# Refining a nanobody against chorismate mutase

The nanobody covers a patch of helices and loops on chorismate mutase from an Actinomycetota bacterium, where nonpolar side chains lie among charged, mostly acidic ones. All structures and outcomes described here are computed, and none has been tested in the laboratory.

Target sequence: MRAIRGAITVTEDTPDEVVSATRLMLEDIIARNDLLPDDMVSLIFTATGDVTSQFPAVAAREMGLLGVPLLCATEIPVPGSLPMCVRVMLHAYMPVDAEVSHSYLREAVRLRDDLVDGGDAGGSANL

Starting nanobody: QVQLVESGGGLVQPGRSLRLSCAASGYSISNLGAAWYRQAPGKQRELVASITGDGDTDYADSVKGRFTISRDNGKNTVYLQMNSLKPEDTAVYYCNVFGNLYWGQGTQVTVSS

In silico complex, binder last:
Amino acid sequence: MRAIRGAITVTEDTPDEVVSATRLMLEDIIARNDLLPDDMVSLIFTATGDVTSQFPAVAAREMGLLGVPLLCATEIPVPGSLPMCVRVMLHAYMPVDAEVSHSYLREAVRLRDDLVDGGDAGGSANL
Amino acid sequence: QVQLVESGGGLVQPGRSLRLSCAASGYSISNLGAAWYRQAPGKQRELVASITGDGDTDYADSVKGRFTISRDNGKNTVYLQMNSLKPEDTAVYYCNVFGNLYWGQGTQVTVSS
Repeated sequence: MRAIRGAITVTEDTPDEVVSATRLMLEDIIARNDLLPDDMVSLIFTATGDVTSQFPAVAAREMGLLGVPLLCATEIPVPGSLPMCVRVMLHAYMPVDAEVSHSYLREAVRLRDDLVDGGDAGGSANL
Repeated sequence: QVQLVESGGGLVQPGRSLRLSCAASGYSISNLGAAWYRQAPGKQRELVASITGDGDTDYADSVKGRFTISRDNGKNTVYLQMNSLKPEDTAVYYCNVFGNLYWGQGTQVTVSS
């Protein structure tokens, strides 16, 4: 079982934008790692305190991840941290030799300080 | 590998009905979110109808009351029932499953007298 990280920024705090941005992030994670719903074990979302209009987990439910446990939490409000940000920790079964590809989209590409040095920074390529 | 094949398109007169089918193979789509999109020549692809994993449906204003999205889990298939067809419904119709991840190749619908 492997863990996959994702992050994206929302352009405004509305239900439609929160859900659509979260869907983009989940789609990117799934495509990069060749995941199927049955591979997924859990999705843990965080949102910064300025995101209040809707649960990010709604995107996962709309995509059909109904058997996957979902949790939403508020991100720790560290001063100077990236605002308007939705993050996810996804646990999934993957081949033991598979390379995990994390997803950092839009302004959240700034959060990939340890993985931006190579051609495997898929989140950066989407900016 | 999920593969989607659309069928049921064709040439019909205004006011008639068609039923589009999107048959999936390689994976069960029973609880996956699904949608129908359409693209007319020279226009952007637009969402026509969607069904969430929970079964909630939504429709473009231009098709509300005329089109119905549904699924048959036993046949691993998503449907679009299109009633009271109008010339402006003429387009290639695409099936989409699991967010924007899986797409069919499309089926042509032409509404003309």

Residues are numbered sequentially along each chain, without an antibody numbering scheme.

At the start, the binder's CDR3 sets Phe98 against target Ile30, Pro37, Met63 and Leu65, and Leu101 against the target helix bearing Glu27, Ile30 and Ala31. In CDR1, Tyr27 covers target Leu36 and Pro37 and hydrogen-bonds to Asp38. Binder Gly33 and Gly53 form backbone hydrogen bonds with target Met63 and Glu62, respectively.

Each mutant is built from and compared with the parent, meaning the best design so far.

## 1. D54Y/Y102R

The D54Y/Y102R mutant ranks far lower than the parent. Tyrosine cannot keep the salt bridge between CDR2 Asp54 and target Arg61, while arginine puts a charge where CDR3 Tyr102 grazes target Leu35 and Leu36. The mutant cannot be placed reliably on the target, and either substitution could be responsible.

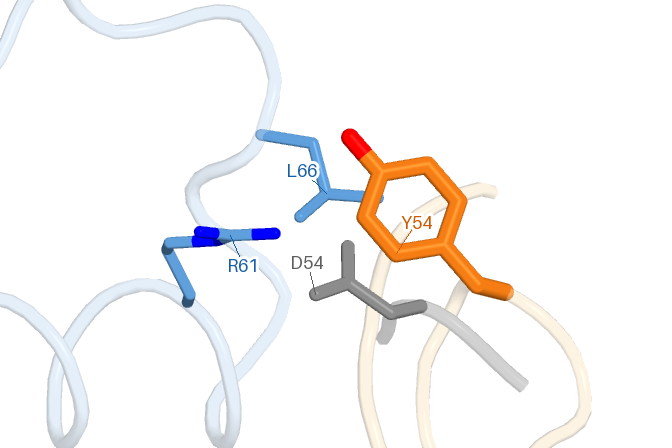
D54Y overlaid on the parent's pose near target Arg61 and Leu66, with the old side chain gray, the new one orange and target residues blue. Only one of the repeated predictions is pictured each time, with dashes for its possible hydrogen bonds; some don't hold up in repeat predictions, and the text doesn't count them.

## 2. G99D

G99D is predicted to weaken binding greatly. Gly99 in CDR3 lies just within reach of target Arg23, Glu27 and Met63. Aspartate may crowd this spot, strain the loop or repel Glu27, but there is no dependable model of the complex to distinguish these possibilities.

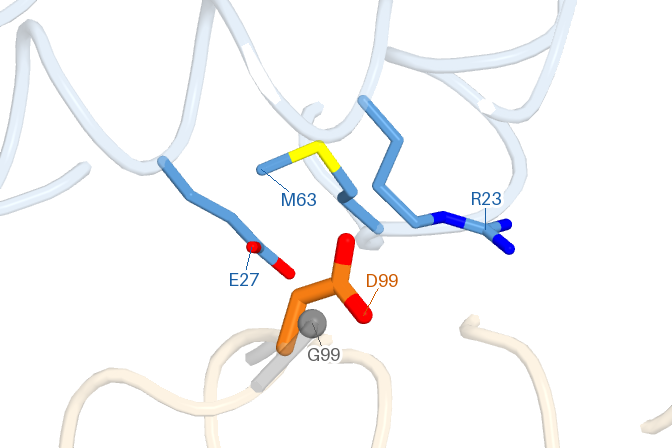
G99D beside target Arg23, Glu27 and Met63.

## 3. Y102W

Y102W ranks far higher and becomes the parent. Where the binder's tyrosine only brushes target Leu35 and Leu36, tryptophan rests against Leu36. Its larger ring probably buries more of this nonpolar loop.

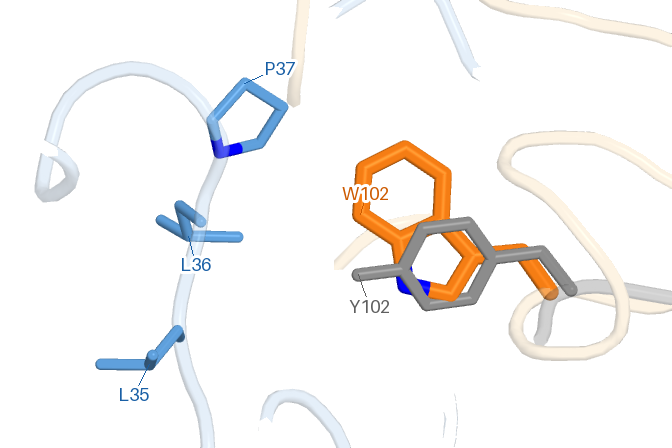
Y102W beside target Leu35, Leu36 and Pro37.

## 4. Y27S/D54W

With Y27S/D54W, the design ranks far lower. Binder Ser27 only skims target Pro37, giving up the tyrosine's contact with Leu36 and its hydrogen bonds to Asp38. Binder Trp54 trades the salt bridge for packing against target Arg61 and Leu66, and its neighbours Thr52 and Gly53 let go of target Glu62. Both loops lose contacts, so both may contribute.

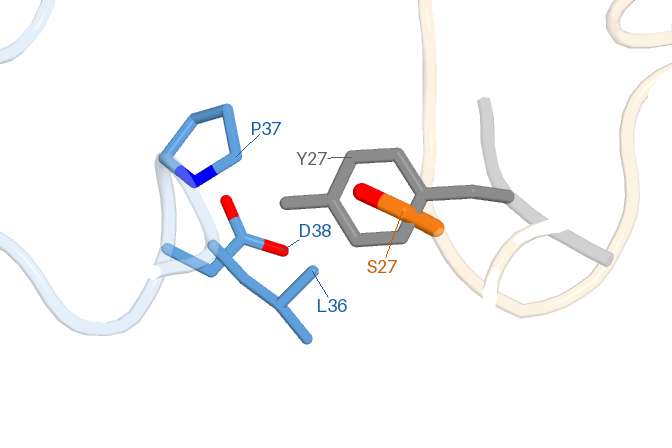
Y27S beside target Leu36, Pro37 and Asp38.

## 5. T52G/F98W

T52G/F98W is predicted to weaken binding. Glycine removes the CDR2 side chain that leans on target Glu62. Binder Trp98 still meets target Ile30 and Pro37, reaches Leu36 and Met40, and hydrogen-bonds to the Met63 backbone, but no longer nestles against Met63 and Leu65. Although binder Asn100 gains a hydrogen bond to target Glu27, binder Gly33 and Gly53 lose their backbone bonds, which may outweigh the gains.

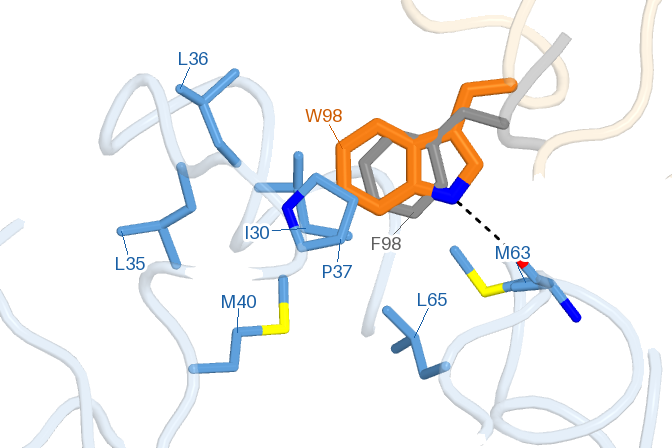
F98W among target Ile30, Leu35, Leu36, Pro37, Met40, Met63 and Leu65.

## 6. Y27D

The single substitution Y27D ranks far lower. Binder Asp27 makes no lasting contact, and the nanobody sits differently on the target. The likely cost is losing the ring over target Leu36 and Pro37 while offering target Asp38 a like charge in place of a hydrogen-bond donor.

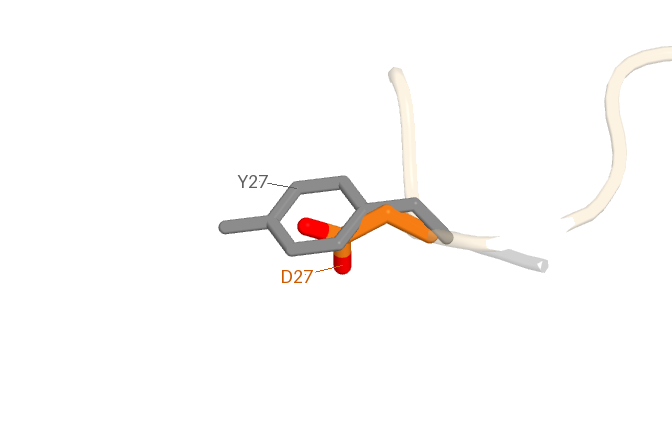
Y27D with the parent overlaid on the new pose and no target residue near enough to draw.

## 7. N96F/N100Y

N96F/N100Y ranks lower than the parent. In CDR3, Phe96 reaches target Ala31 from a position that has no stable contact in the parent, but Tyr100 lacks the backbone hydrogen bond that Asn100 makes to target Glu27. The nanobody also changes its placement, so the new contact is not simply added to the old interface.

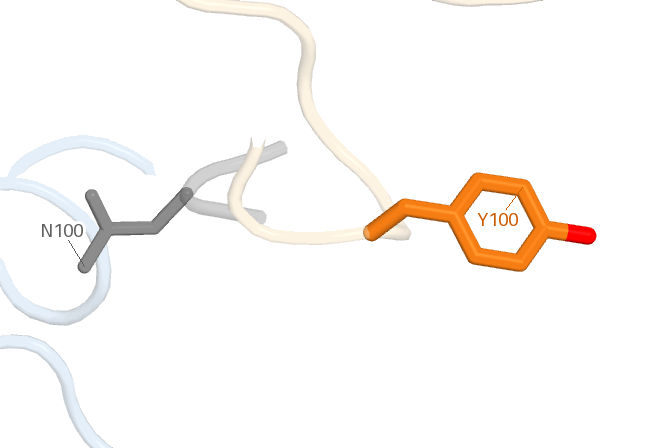
N100Y with the parent overlaid on the new pose and no target residue in drawing range.

## 8. Y27K/N31S

Predicted binding is much weaker with Y27K/N31S. No trustworthy placement emerges for this CDR1 mutant. Lysine could in principle pair with target Asp38, but it lacks tyrosine's flat ring. Binder Asn31 only grazes target Met63, Gly64 and Leu66, making the loss of Tyr27 the likelier, though unproven, cause.

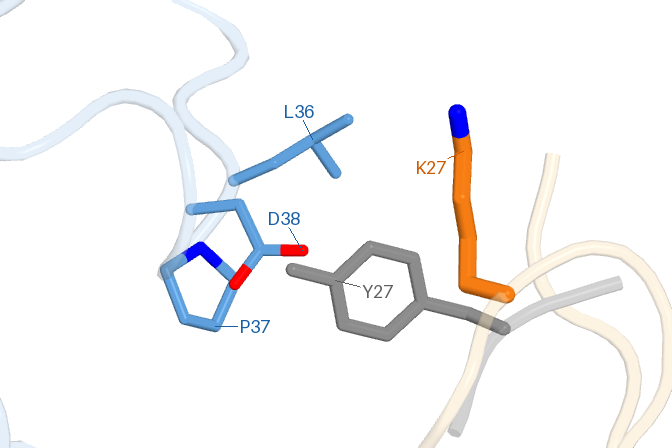
Y27K beside target Leu36, Pro37 and Asp38.

## 9. L32V/L101V

The L32V/L101V mutant ranks far lower. In the parent, Leu32 contacts target Pro37 and Gly64, and Leu101 lies along target Glu27, Ile30 and Ala31. The shorter valines may fail to reach these surfaces, although the mutant's position is too uncertain to show it.

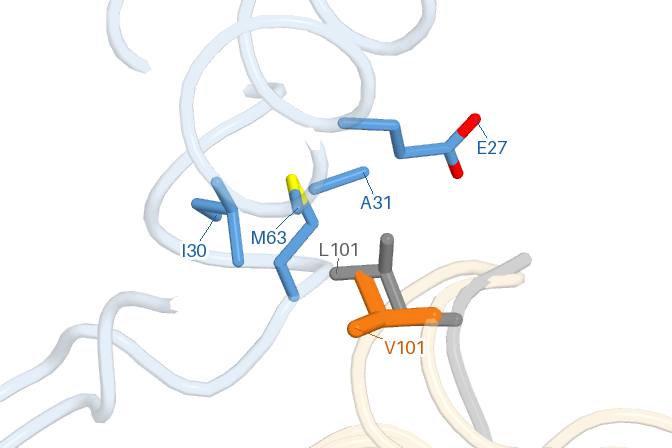
L101V beside target Glu27, Ile30, Ala31 and Met63.

## 10. T52F/G99Y

T52F/G99Y is predicted to weaken binding sharply. Binder Phe52 stays against target Glu62, binder Tyr99 presses on target Arg23, Glu27 and Met63, and binder Asn31 settles against target Leu66. However, the salt bridge to target Arg61 and the binder's backbone bond to Glu27 disappear. The added bulk may displace polar contacts worth more than the new packing.

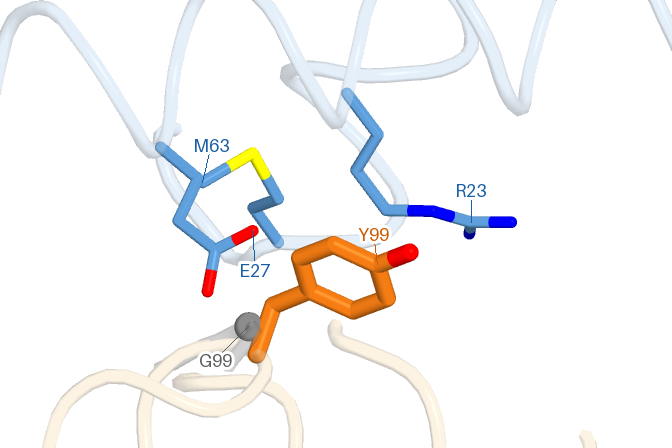
G99Y beside target Arg23, Glu27 and Met63.

## 11. G33Y/D54Q

G33Y/D54Q is predicted to strengthen binding, and both substitutions carry forward. Tyr33 in CDR1 keeps the backbone bond to target Met63 and adds a ring against that residue, a favourable pairing for methionine. Binder Gln54 lies against target Arg61 without a salt bridge, so that charge pair appears dispensable here. Neither substitution can be credited alone.

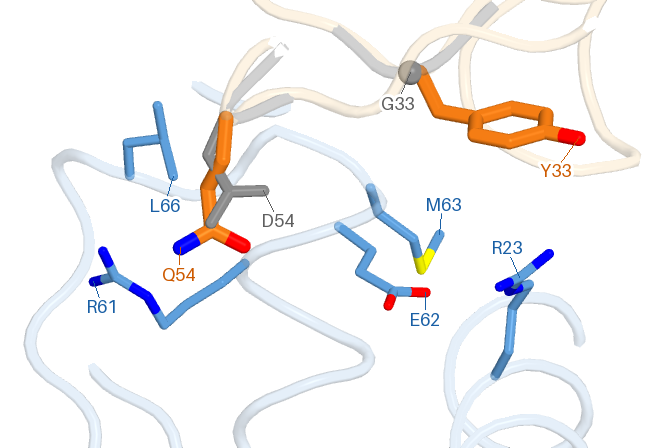
G33Y/D54Q with target Arg23, Arg61, Glu62, Met63 and Leu66.

## 12. Y33K/N100G

With Y33K/N100G, the design ranks far lower. Binder Lys33 and Gly100 retain only glancing contacts, losing the hydrogen bonds to target Met63 and Glu27. CDR2 also loses its hold on target Arg61 and Glu62. Side chains seem to matter even for backbone bonds, perhaps by setting loop shape.

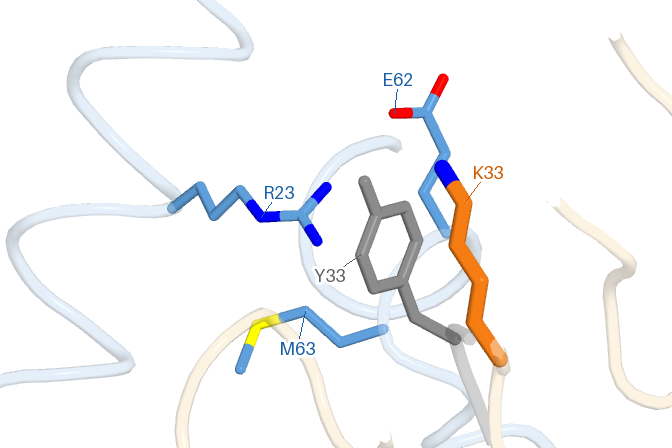
Y33K beside target Arg23, Glu62 and Met63.

## 13. Y33F/L101E

Y33F/L101E ranks lower. Binder Phe33 preserves the tyrosine's contacts with target Met63, which points to the other substitution as the probable cause. Binder Glu101 keeps only target Ala31 of leucine's partners and brings its negative charge near target Asp34. Nearby, binder Phe98 loses target Met63, and binder Asn100 loses its bond to target Glu27.

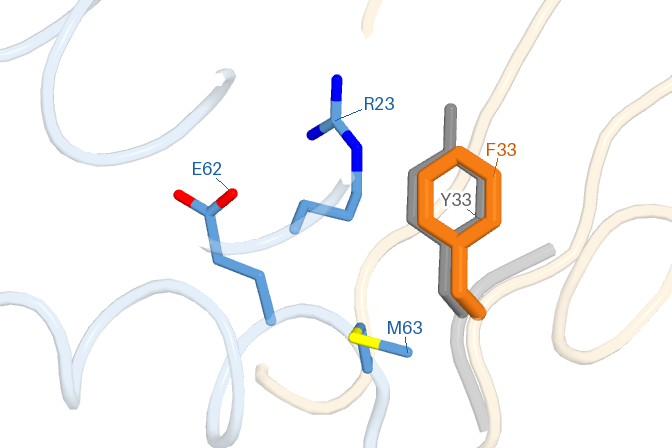
Y33F beside target Arg23, Glu62 and Met63.

## 14. G53R/F98M

G53R/F98M is expected to weaken binding greatly. Arginine adds bulk where the CDR2 backbone meets target Glu62, and methionine replaces the rigid CDR3 ring on the nonpolar patch with a flexible chain. Either could hurt, and the modelled complex is too uncertain to say which.

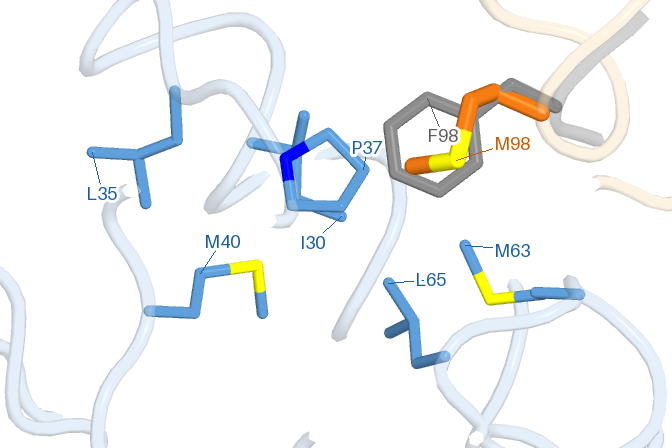
F98M among target Ile30, Leu35, Pro37, Met40, Met63 and Leu65.

## 15. T52P/L101I

The T52P/L101I mutant ranks higher and takes over as parent. Binder Pro52 still contacts target Glu62, and binder Ile101 still covers target Glu27, Ile30 and Ala31. The new feature is a hydrogen bond between the backbones of binder Gln54 and target Arg61. Proline may hold CDR2 in a suitable shape, though a better fit of isoleucine is also possible.

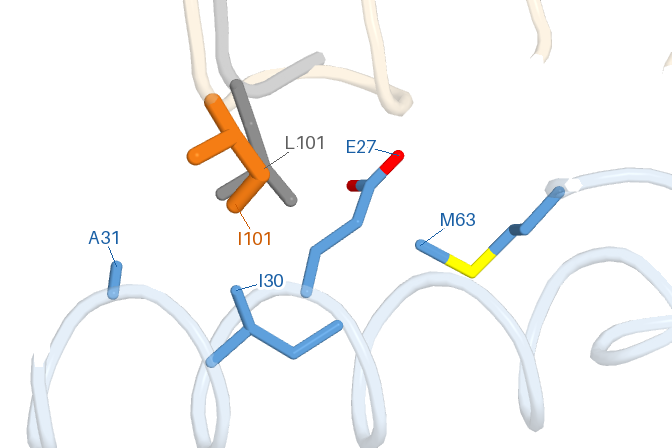
L101I beside target Glu27, Ile30, Ala31 and Met63.

## 16. Y27R/F98E

Y27R/F98E ranks far below the parent. Two binder rings that contact target Pro37 give way to charged side chains, and no reliable arrangement results. Burying glutamate near target Ile30, Met63 and Leu65 would probably be especially costly.

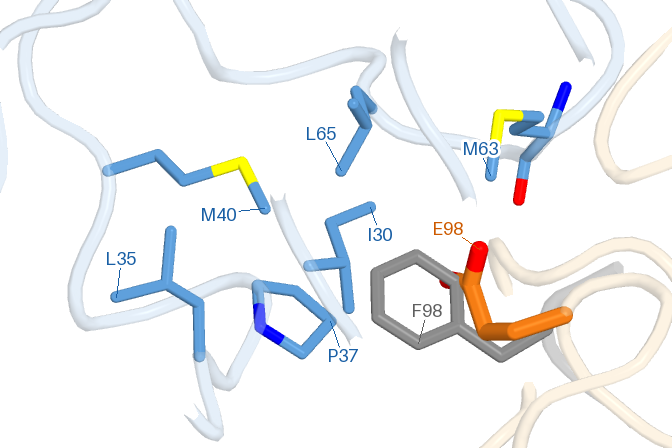
F98E overlaid on the parent's pose among target Ile30, Leu35, Pro37, Met40, Met63 and Leu65.

## 17. F98T

F98T alone is predicted to weaken binding severely. The nanobody finds no convincing seat on the target. Threonine is presumably too small and polar to cover the patch that binder Phe98 occupies, suggesting that this ring anchors the interface.

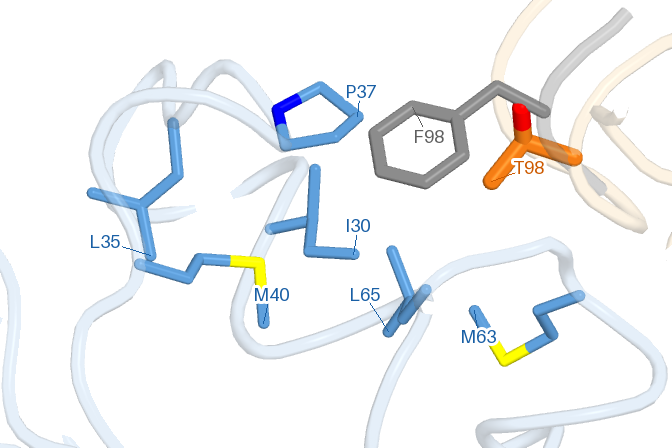
F98T among target Ile30, Leu35, Pro37, Met40, Met63 and Leu65.

## 18. N100Y

On its own, N100Y ranks lower. The binder's backbone bond to target Glu27 survives, but the ring adds no contact, and binder Ile101 loses target Ala31. The larger side chain may nudge CDR3 along the helix.

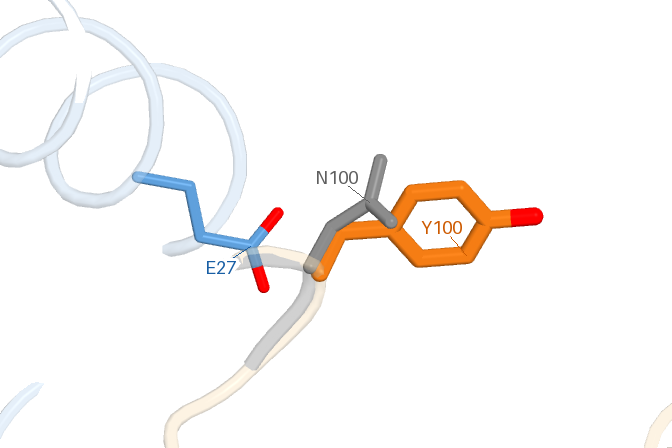
N100Y beside target Glu27.

## 19. G53N

The G53N mutant ranks far lower. Binder Asn53 keeps the backbone bond to target Glu62, adds a hydrogen bond to the Arg61 backbone and meets Gly64 and Leu66. Meanwhile, binder Gln54 loses its backbone bond to target Arg61, and binder Ile101 loses target Ala31. These exchanges hardly explain so large a drop; the loop may need a backbone shape that glycine adopts more easily.

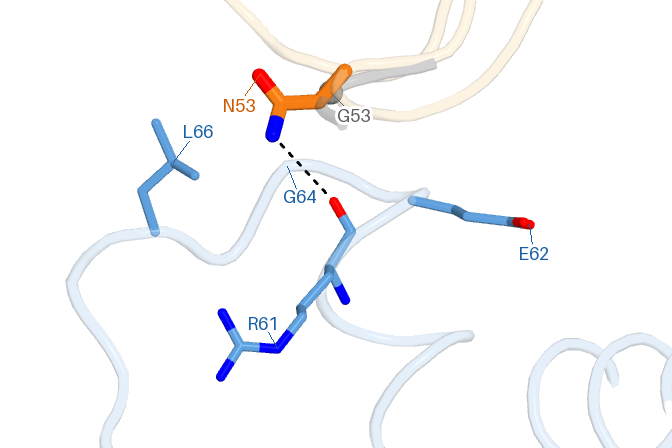
G53N beside target Arg61, Glu62, Gly64 and Leu66.

## The resulting nanobody

The best design is mutant 15, which carries G33Y/T52P/D54Q/L101I/Y102W and ranks far higher than the starting nanobody. Its interface is predicted with confidence.

Final sequence: QVQLVESGGGLVQPGRSLRLSCAASGYSISNLYAAWYRQAPGKQRELVASIPGQGDTDYADSVKGRFTISRDNGKNTVYLQMNSLKPEDTAVYYCNVFGNIWWGQGTQVTVSS

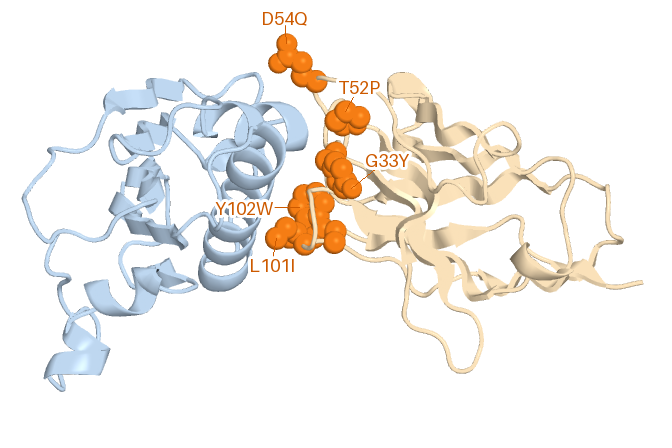
The final complex, with the target pale blue, the binder pale orange and side chains that differ from the start as orange spheres.

## What this target wants from a binder

The predictions favor aromatic and aliphatic side chains fitted to the target's nonpolar surface. Binder Phe98 covers target Ile30, Pro37, Met63 and Leu65, while binder Tyr27 combines packing with hydrogen bonds to target Asp38. Every mutant that replaces either ranks lower. Binder Trp102 against target Leu36 is the one gain traced to a single substitution. Leucine or isoleucine at binder position 101 suits the target helix, and a ring at position 33 appears to suit target Met63.

Along target Arg61 to Met63, the predictions favor backbone pairing, supplied by binder Gln54, Gly53 and Tyr33, with Pro52 alongside. They also favor keeping binder Gly99 and Asn100 near target Glu27. They argue against charges at binder positions 27, 98 and 101, against enlarging Gly53 or Gly99, and against bulk that gains contacts at the expense of existing backbone hydrogen bonds.